A flat protein surface that mixes aromatic rings with charged side chains poses an awkward chemical problem: a binder has to cover the greasy patches without leaving polar groups buried and unpaired. The surface here belongs to a cellulose binding domain-containing protein from Paenibacillaceae, and the design is a 67-residue minibinder. Every structure and binding effect below is computed, and none is measured.

Target sequence: NTGLTNGTTYYYVVSASNAAGESANSSQVSATPQNVASTLVAQYKLSNANATDNQIYASFNVKNTGTTAVSLSNVKLRYYFTKDGASGLNYYLDYAQVGSGNVGGAFASASGTNADTYLELTFGAGAGSIAAGGQTGDIMIRIAKSDWSNFNEANDYSFDGTMTAFADWNKVTLFASGTLAWGIEP

Starting binder: LPETEIMLVRTKDGKLLRLIATKVGGKLIVTIYDYVDGPPNNPSKDPDMELPEDSTVEDILEALARR

The two are predicted to dock like this:
Amino acid sequence: NTGLTNGTTYYYVVSASNAAGESANSSQVSATPQNVASTLVAQYKLSNANATDNQIYASFNVKNTGTTAVSLSNVKLRYYFTKDGASGLNYYLDYAQVGSGNVGGAFASASGTNADTYLELTFGAGAGSIAAGGQTGDIMIRIAKSDWSNFNEANDYSFDGTMTAFADWNKVTLFASGTLAWGIEP
Amino acid sequence: LPETEIMLVRTKDGKLLRLIATKVGGKLIVTIYDYVDGPPNNPSKDPDMELPEDSTVEDILEALARR
């Protein structure tokens, strides 16, 4: 929970606001006693190891490690990838423990190494809250191009071909009420 | 979301598959998951089936049987 990802994120934020361009912010920010640990954690599982087929398969779980419930309507999750062509994109929600009707998605442009697009998952009011110490459970999606052409997932920012079981993954990001709450943007 | 249909199919050797039929690119794409106790979250190693957009359940089952 105080894990390296949260320490890294806090370090980045502190250097952006005050400690500009200096050595490790933790050693220079003596007045900031501790990074506030994120209470939300994204987990990712690869549902299909084939990096060059017609669909991206990805499964997610969002954990709440805090002591108070978190309303899912304030949470957004982003998966970053390269589009590999000009065709339109669609996503398909194959399973959601919170209810498939309670999960929405939209694509948007991204920038960074190995990312020009992200899928952003959002949650409707019927998805409820993640209880303290709880989690959403599985959210399983596929992404396909309208023309059914191939993706190349090997260079996708959020892709990891070794993630065959759910594990915390900081290359899938979470936002809480518009503020980055978990992970590292590309 | 595009139109989607979900089927549970038991194979001759007793394996349970979850099939999800999606209309994409003028085709019916049938995605195949191995279904074990709990959520159907393990894709089959079998490739997706590509069928005509107007394929019926019988057409899907016949295509599955032929592979």

At the start, the binder's second and third strands lie across the target's Y57, Y92, D94, M140, R142 and W148, while a long loop reaches Y95 and S47. Substitutions always refer to the binder, and each candidate is built on the running best and compared with it.

## V24I + N42T

Once V24I + N42T is adopted, the binder is predicted to bind much more tightly. On strand 2, V24 touches only the target's W148, whereas I24 also reaches Y92 and A144. Loop position 42 has no steady contact either way. Isoleucine's extra carbon plausibly fills space between the rings, though the two substitutions are not tested separately. Both carry forward.

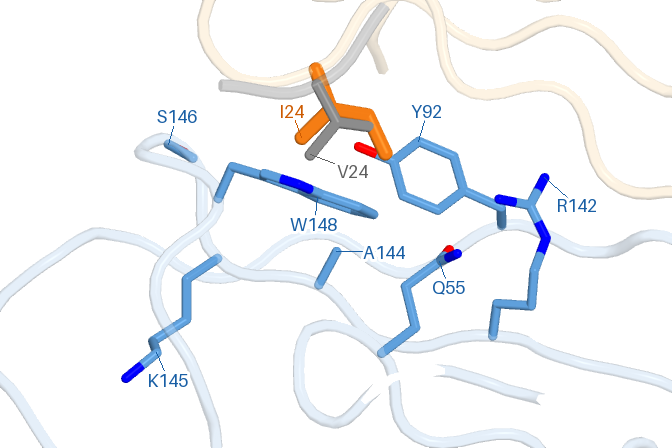
V24I, with the old side chain gray, the new one orange, and target residues including Y92, A144 and W148 blue. Only one of the repeated predictions is pictured each time, with dashes for its possible hydrogen bonds; the description keeps to bonds found in a majority of the models.

## P2A + K27L

P2A + K27L makes predicted binding far worse. P2 has no steady target contact, and K27, on strand 3, rests against the target's W148. Lysine offers a ring both a long carbon chain and a positive charge, which leucine may not replace. The variant has no reliable docked structure, so this remains a guess.

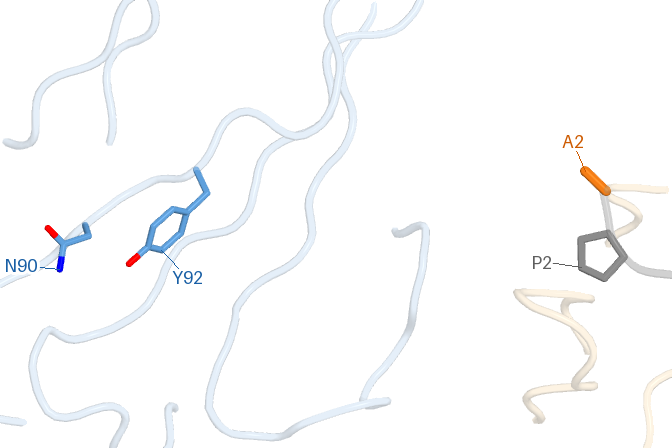
P2A, shown with the target's N90 and Y92.

## R18K + I29L

For R18K + I29L, computed binding is much lower. Strand residue R18 hydrogen-bonds to the backbone of the target's D94, and I29 leans on W148. Both substitutions look conservative, but lysine has less reach than arginine, and leucine branches farther out than isoleucine. Either could matter, and no dependable pose emerges to distinguish them.

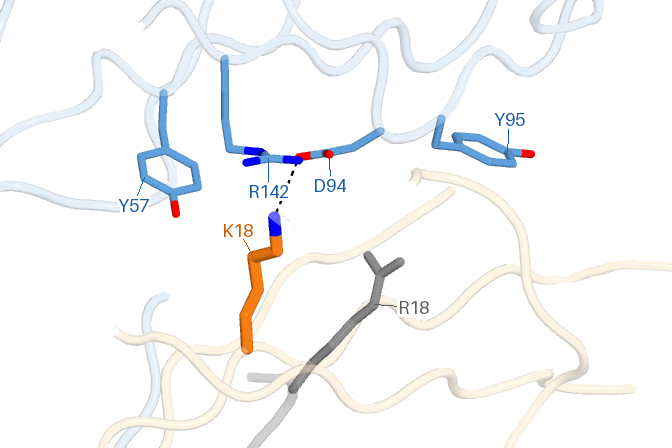
R18K, shown with the target's Y57, D94, Y95 and R142.

## K45Q + V57I

As a result of K45Q + V57I, predicted affinity rises. The binder's loop residue K45 only grazes the target's N50, while Q45 makes a backbone hydrogen bond to it. In the helix, V57 has no steady contact, but I57 meets the target's Y11. The binder shifts, and its P39 loses its packing against Y95. The new contacts may outweigh that loss, and the pair joins the running best.

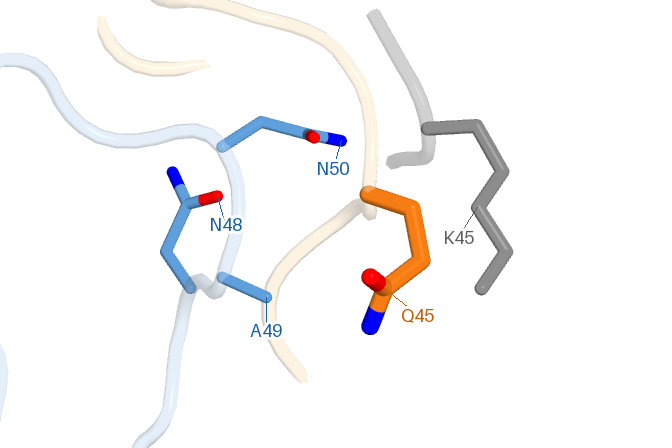
K45Q beside the target's N48, A49 and N50.

## N41Q + S44K

The N41Q + S44K variant should bind far less tightly than the running best. In the long loop, N41 sits against the target's Y95, and S44 brushes S47 and N48. Both replacements are longer and might crowd this stretch, but the variant cannot be placed with confidence.

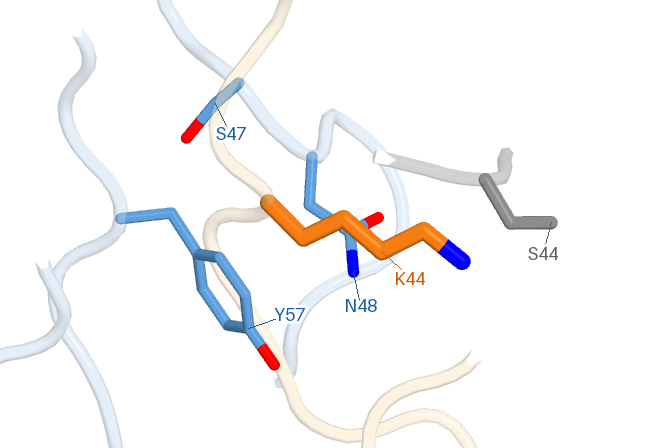
S44K laid onto the running best's pose, near the target's S47, N48 and Y57.

## E5D + L16N + I29V + E50R

With E5D + L16N + I29V + E50R, the modelled binder holds on much more loosely. E5 and L16 have no steady contacts. I29 and E50 both touch the target's W148, and E50 also hydrogen-bonds to it. Valine trims the nonpolar surface, and arginine cannot accept a hydrogen bond as glutamate does. These are the likelier culprits, although four substitutions and an uncertain pose leave the cause open.

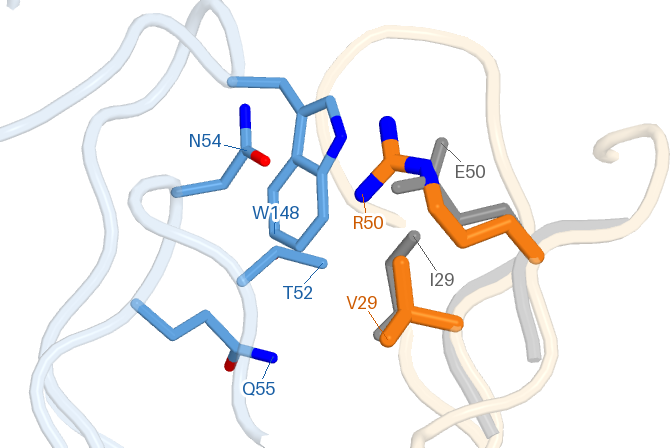
E50R and I29V laid onto the running best's pose, with the target's T52, Q55 and W148.

## T42E + D48I

T42E + D48I makes the binder much worse in the prediction. T42 has no steady contact here, but loop residue D48 hydrogen-bonds to the target's Q55 and Y57 and lies against the latter's ring. An isoleucine side chain can make neither bond, which may be why no convincing complex forms. The added charge at 42 could contribute too.

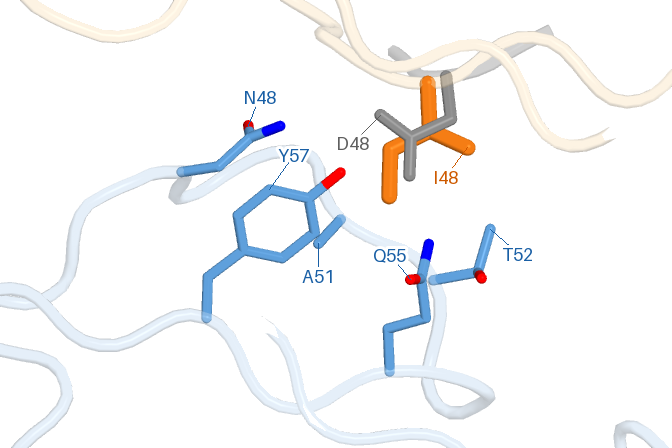
D48I laid onto the running best's pose, near the target's Q55 and Y57.

## I29L + N41H

For I29L + N41H, expected binding drops sharply. I29 normally meets the target's W148 and N41 its Y95, and their replacements yield no trustworthy pose. Leucine suits a strand less well than isoleucine, and histidine is bulkier than asparagine. Both positions have figured in earlier losses, but never alone.

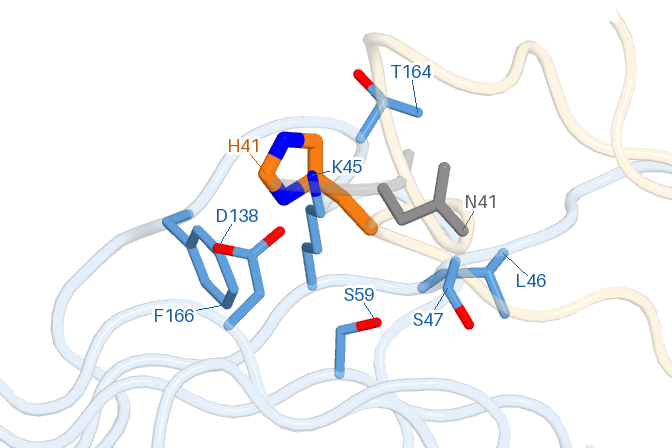
N41H laid onto the running best's pose, with the target's K45, S47, D138 and T164.

## I24V + N41D

As a result of I24V + N41D, a great deal of predicted affinity is lost. Valine removes the carbon that probably lets I24 span the target's Y92, A144 and W148, while aspartate puts a charge on a residue that touches Y95. The placement is too uncertain to show which matters more.

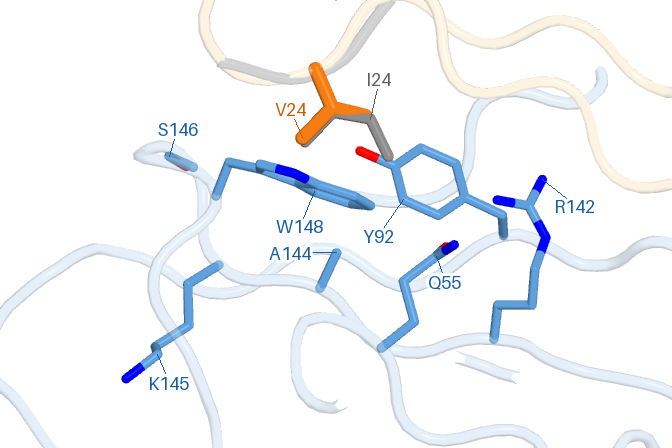
I24V laid onto the running best's pose, among the target's Y92, A144 and W148.

## E5R + Y33F

The E5R + Y33F variant should bind much more weakly than the running best. E5 has no steady contact. Y33, on strand 3, lies against the target's D94 and M140 and hydrogen-bonds to D94. Phenylalanine keeps the ring but drops the hydroxyl, which could leave that carboxylate short of a partner. No credible pose is available to check this, and E5R may share the blame.

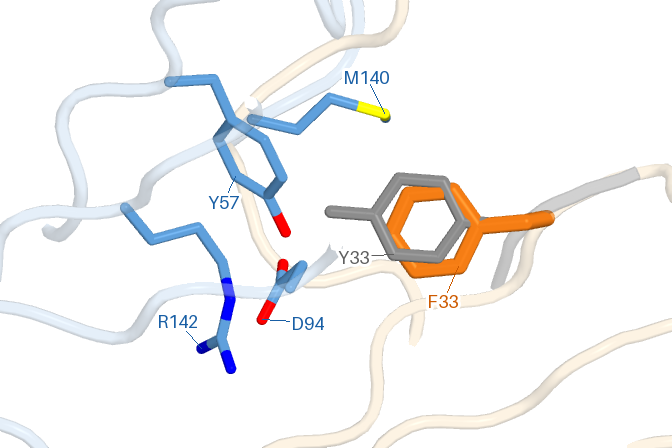
Y33F laid onto the running best's pose, with the target's Y57, D94, M140 and R142.

## R10E + R18F

Once R10E + R18F is in place, the binder is expected to bind more loosely. On strand 1, R10 skims the target's Y12, and E10 has no steady contact. F18 gives up arginine's hydrogen bond and only grazes D94. As the binder moves, its P39 regains Y95 and its I57 leaves Y11. These losses, or the removal of two positive charges, could explain the decline.

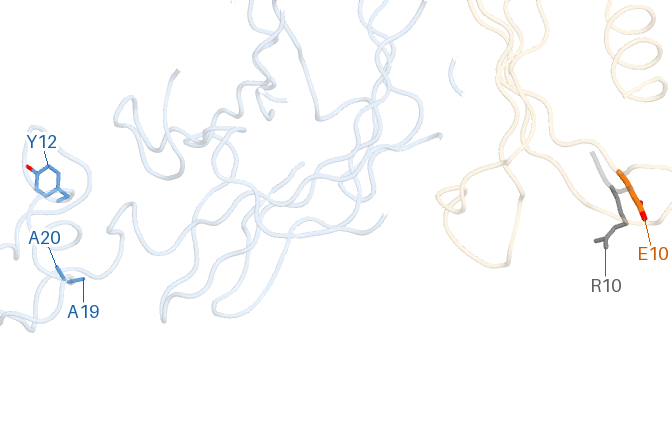
R10E, shown with the target's Y12, A19 and A20.

## I6P + R18F + L19V + P39E

I6P + R18F + L19V + P39E improves predicted binding. P6 lightly touches the target's Y10, Y12 and V13, where I6 had no steady contact. Position 19 stays out of the interface, and F18 again forfeits the bond to D94. P39 only skims Y95 and Q97, but E39 lies against Y95 and hydrogen-bonds to it, despite the nearby negative charge of D138.

The binder also resettles, bringing its Y33 against the target's Y57 and its P40 against Y95 and M140. R18's hydrogen bond thus seems dispensable in this setting, perhaps offset by the closer loop. No single substitution can take the credit, and all four carry forward.

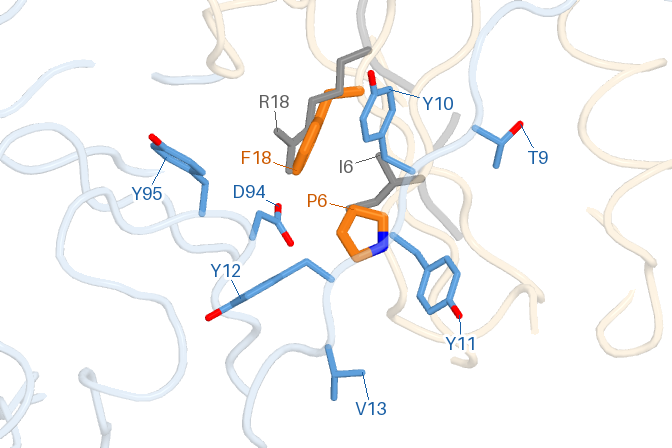
I6P and R18F, with the target's Y10, Y12, V13, D94 and Y95.

## E5D

For E5D, computed binding is about steady. Loop residue E5 now touches the target's V13, and the shorter aspartate loses that contact as the pose shifts. The contact appears to be worth little, and the running best keeps E5.

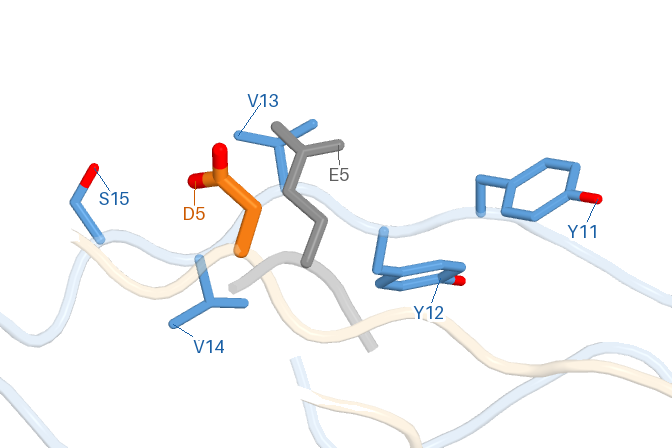
E5D near the target's Y11, Y12 and V13.

## M7T + I24F

As a result of M7T + I24F, predicted affinity falls steeply. Position 7, on strand 1, has no steady contact either way. F24 touches the target's S146 and W148 but lacks isoleucine's contacts with Y92 and A144. The binder shifts: G25 loses its backbone hydrogen bond to S146, and K27 and E50 no longer pack against W148. The ring probably fits poorly and displaces its neighbours, though M7T could also affect the fold.

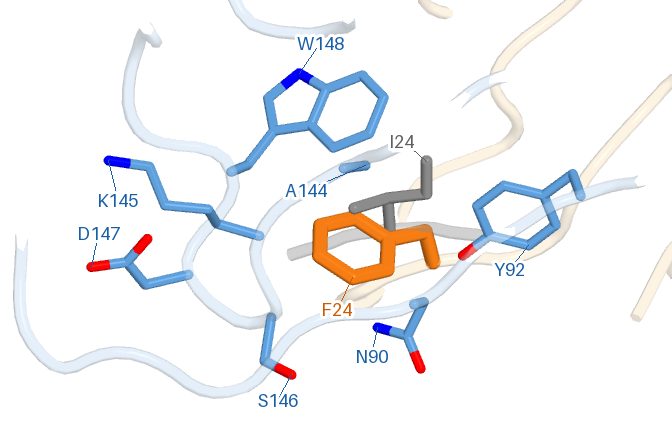
I24F, with the target's Y92, A144, S146 and W148.

## L1M

The L1M variant should bind more tightly than the running best. L1 has no steady contact, while M1 settles against the target's N90 and Y92 in a shifted pose. Methionine is long, unbranched and flexible, which likely helps it reach and cover the tyrosine ring. This gain belongs to a single substitution, and it is kept.

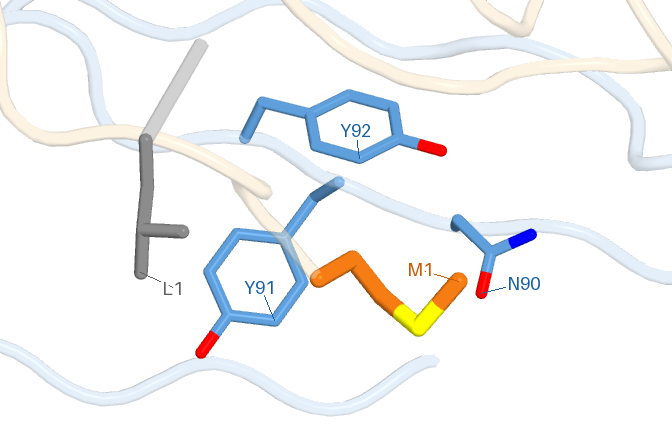
L1M beside the target's N90, Y91 and Y92.

## What this target wants

The best design overall carries L1M + I6P + R18F + L19V + V24I + P39E + N42T + K45Q + V57I. It is predicted to bind far better than the start, with a confidently modelled interface.

Final binder: MPETEPMLVRTKDGKLLFVIATKIGGKLIVTIYDYVDGEPNTPSQDPDMELPEDSTIEDILEALARR

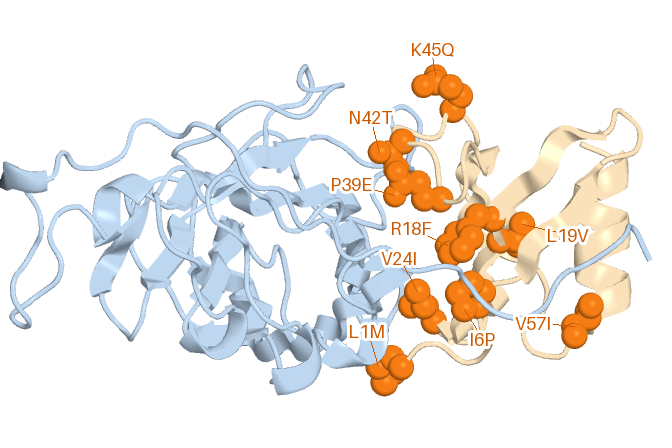
The final complex, with the target pale blue, the binder pale orange and the substituted side chains as orange spheres.

The predictions favor close-fitting nonpolar cover for the target's Y92 and W148. On the binder, that means flexible methionine at 1 and isoleucines at 24 and 29, with K27 and E50 also against W148 and G25 bonded to the S146 backbone. Fit seems to count more than bulk, since candidates with valine or phenylalanine at 24 both fare much worse.

They also favor partners for the target's polar groups. The binder's T22 and T31 hydrogen-bond to R142, Y33 to D94, D48 to Q55 and Y57, E39 to Y95, and E50 to W148. The long loop adds backbone hydrogen bonds along the target's S47 to N50, while the binder's F18 and P40 cover Y95.

The predictions argue against removing the hydroxyl at 33 or the carboxylates at 48 and 50, reshaping I24 or I29, and replacing K27 or N41. Each of those warnings comes from substitutions made in combination, so it marks a likely risk and does not establish a cause.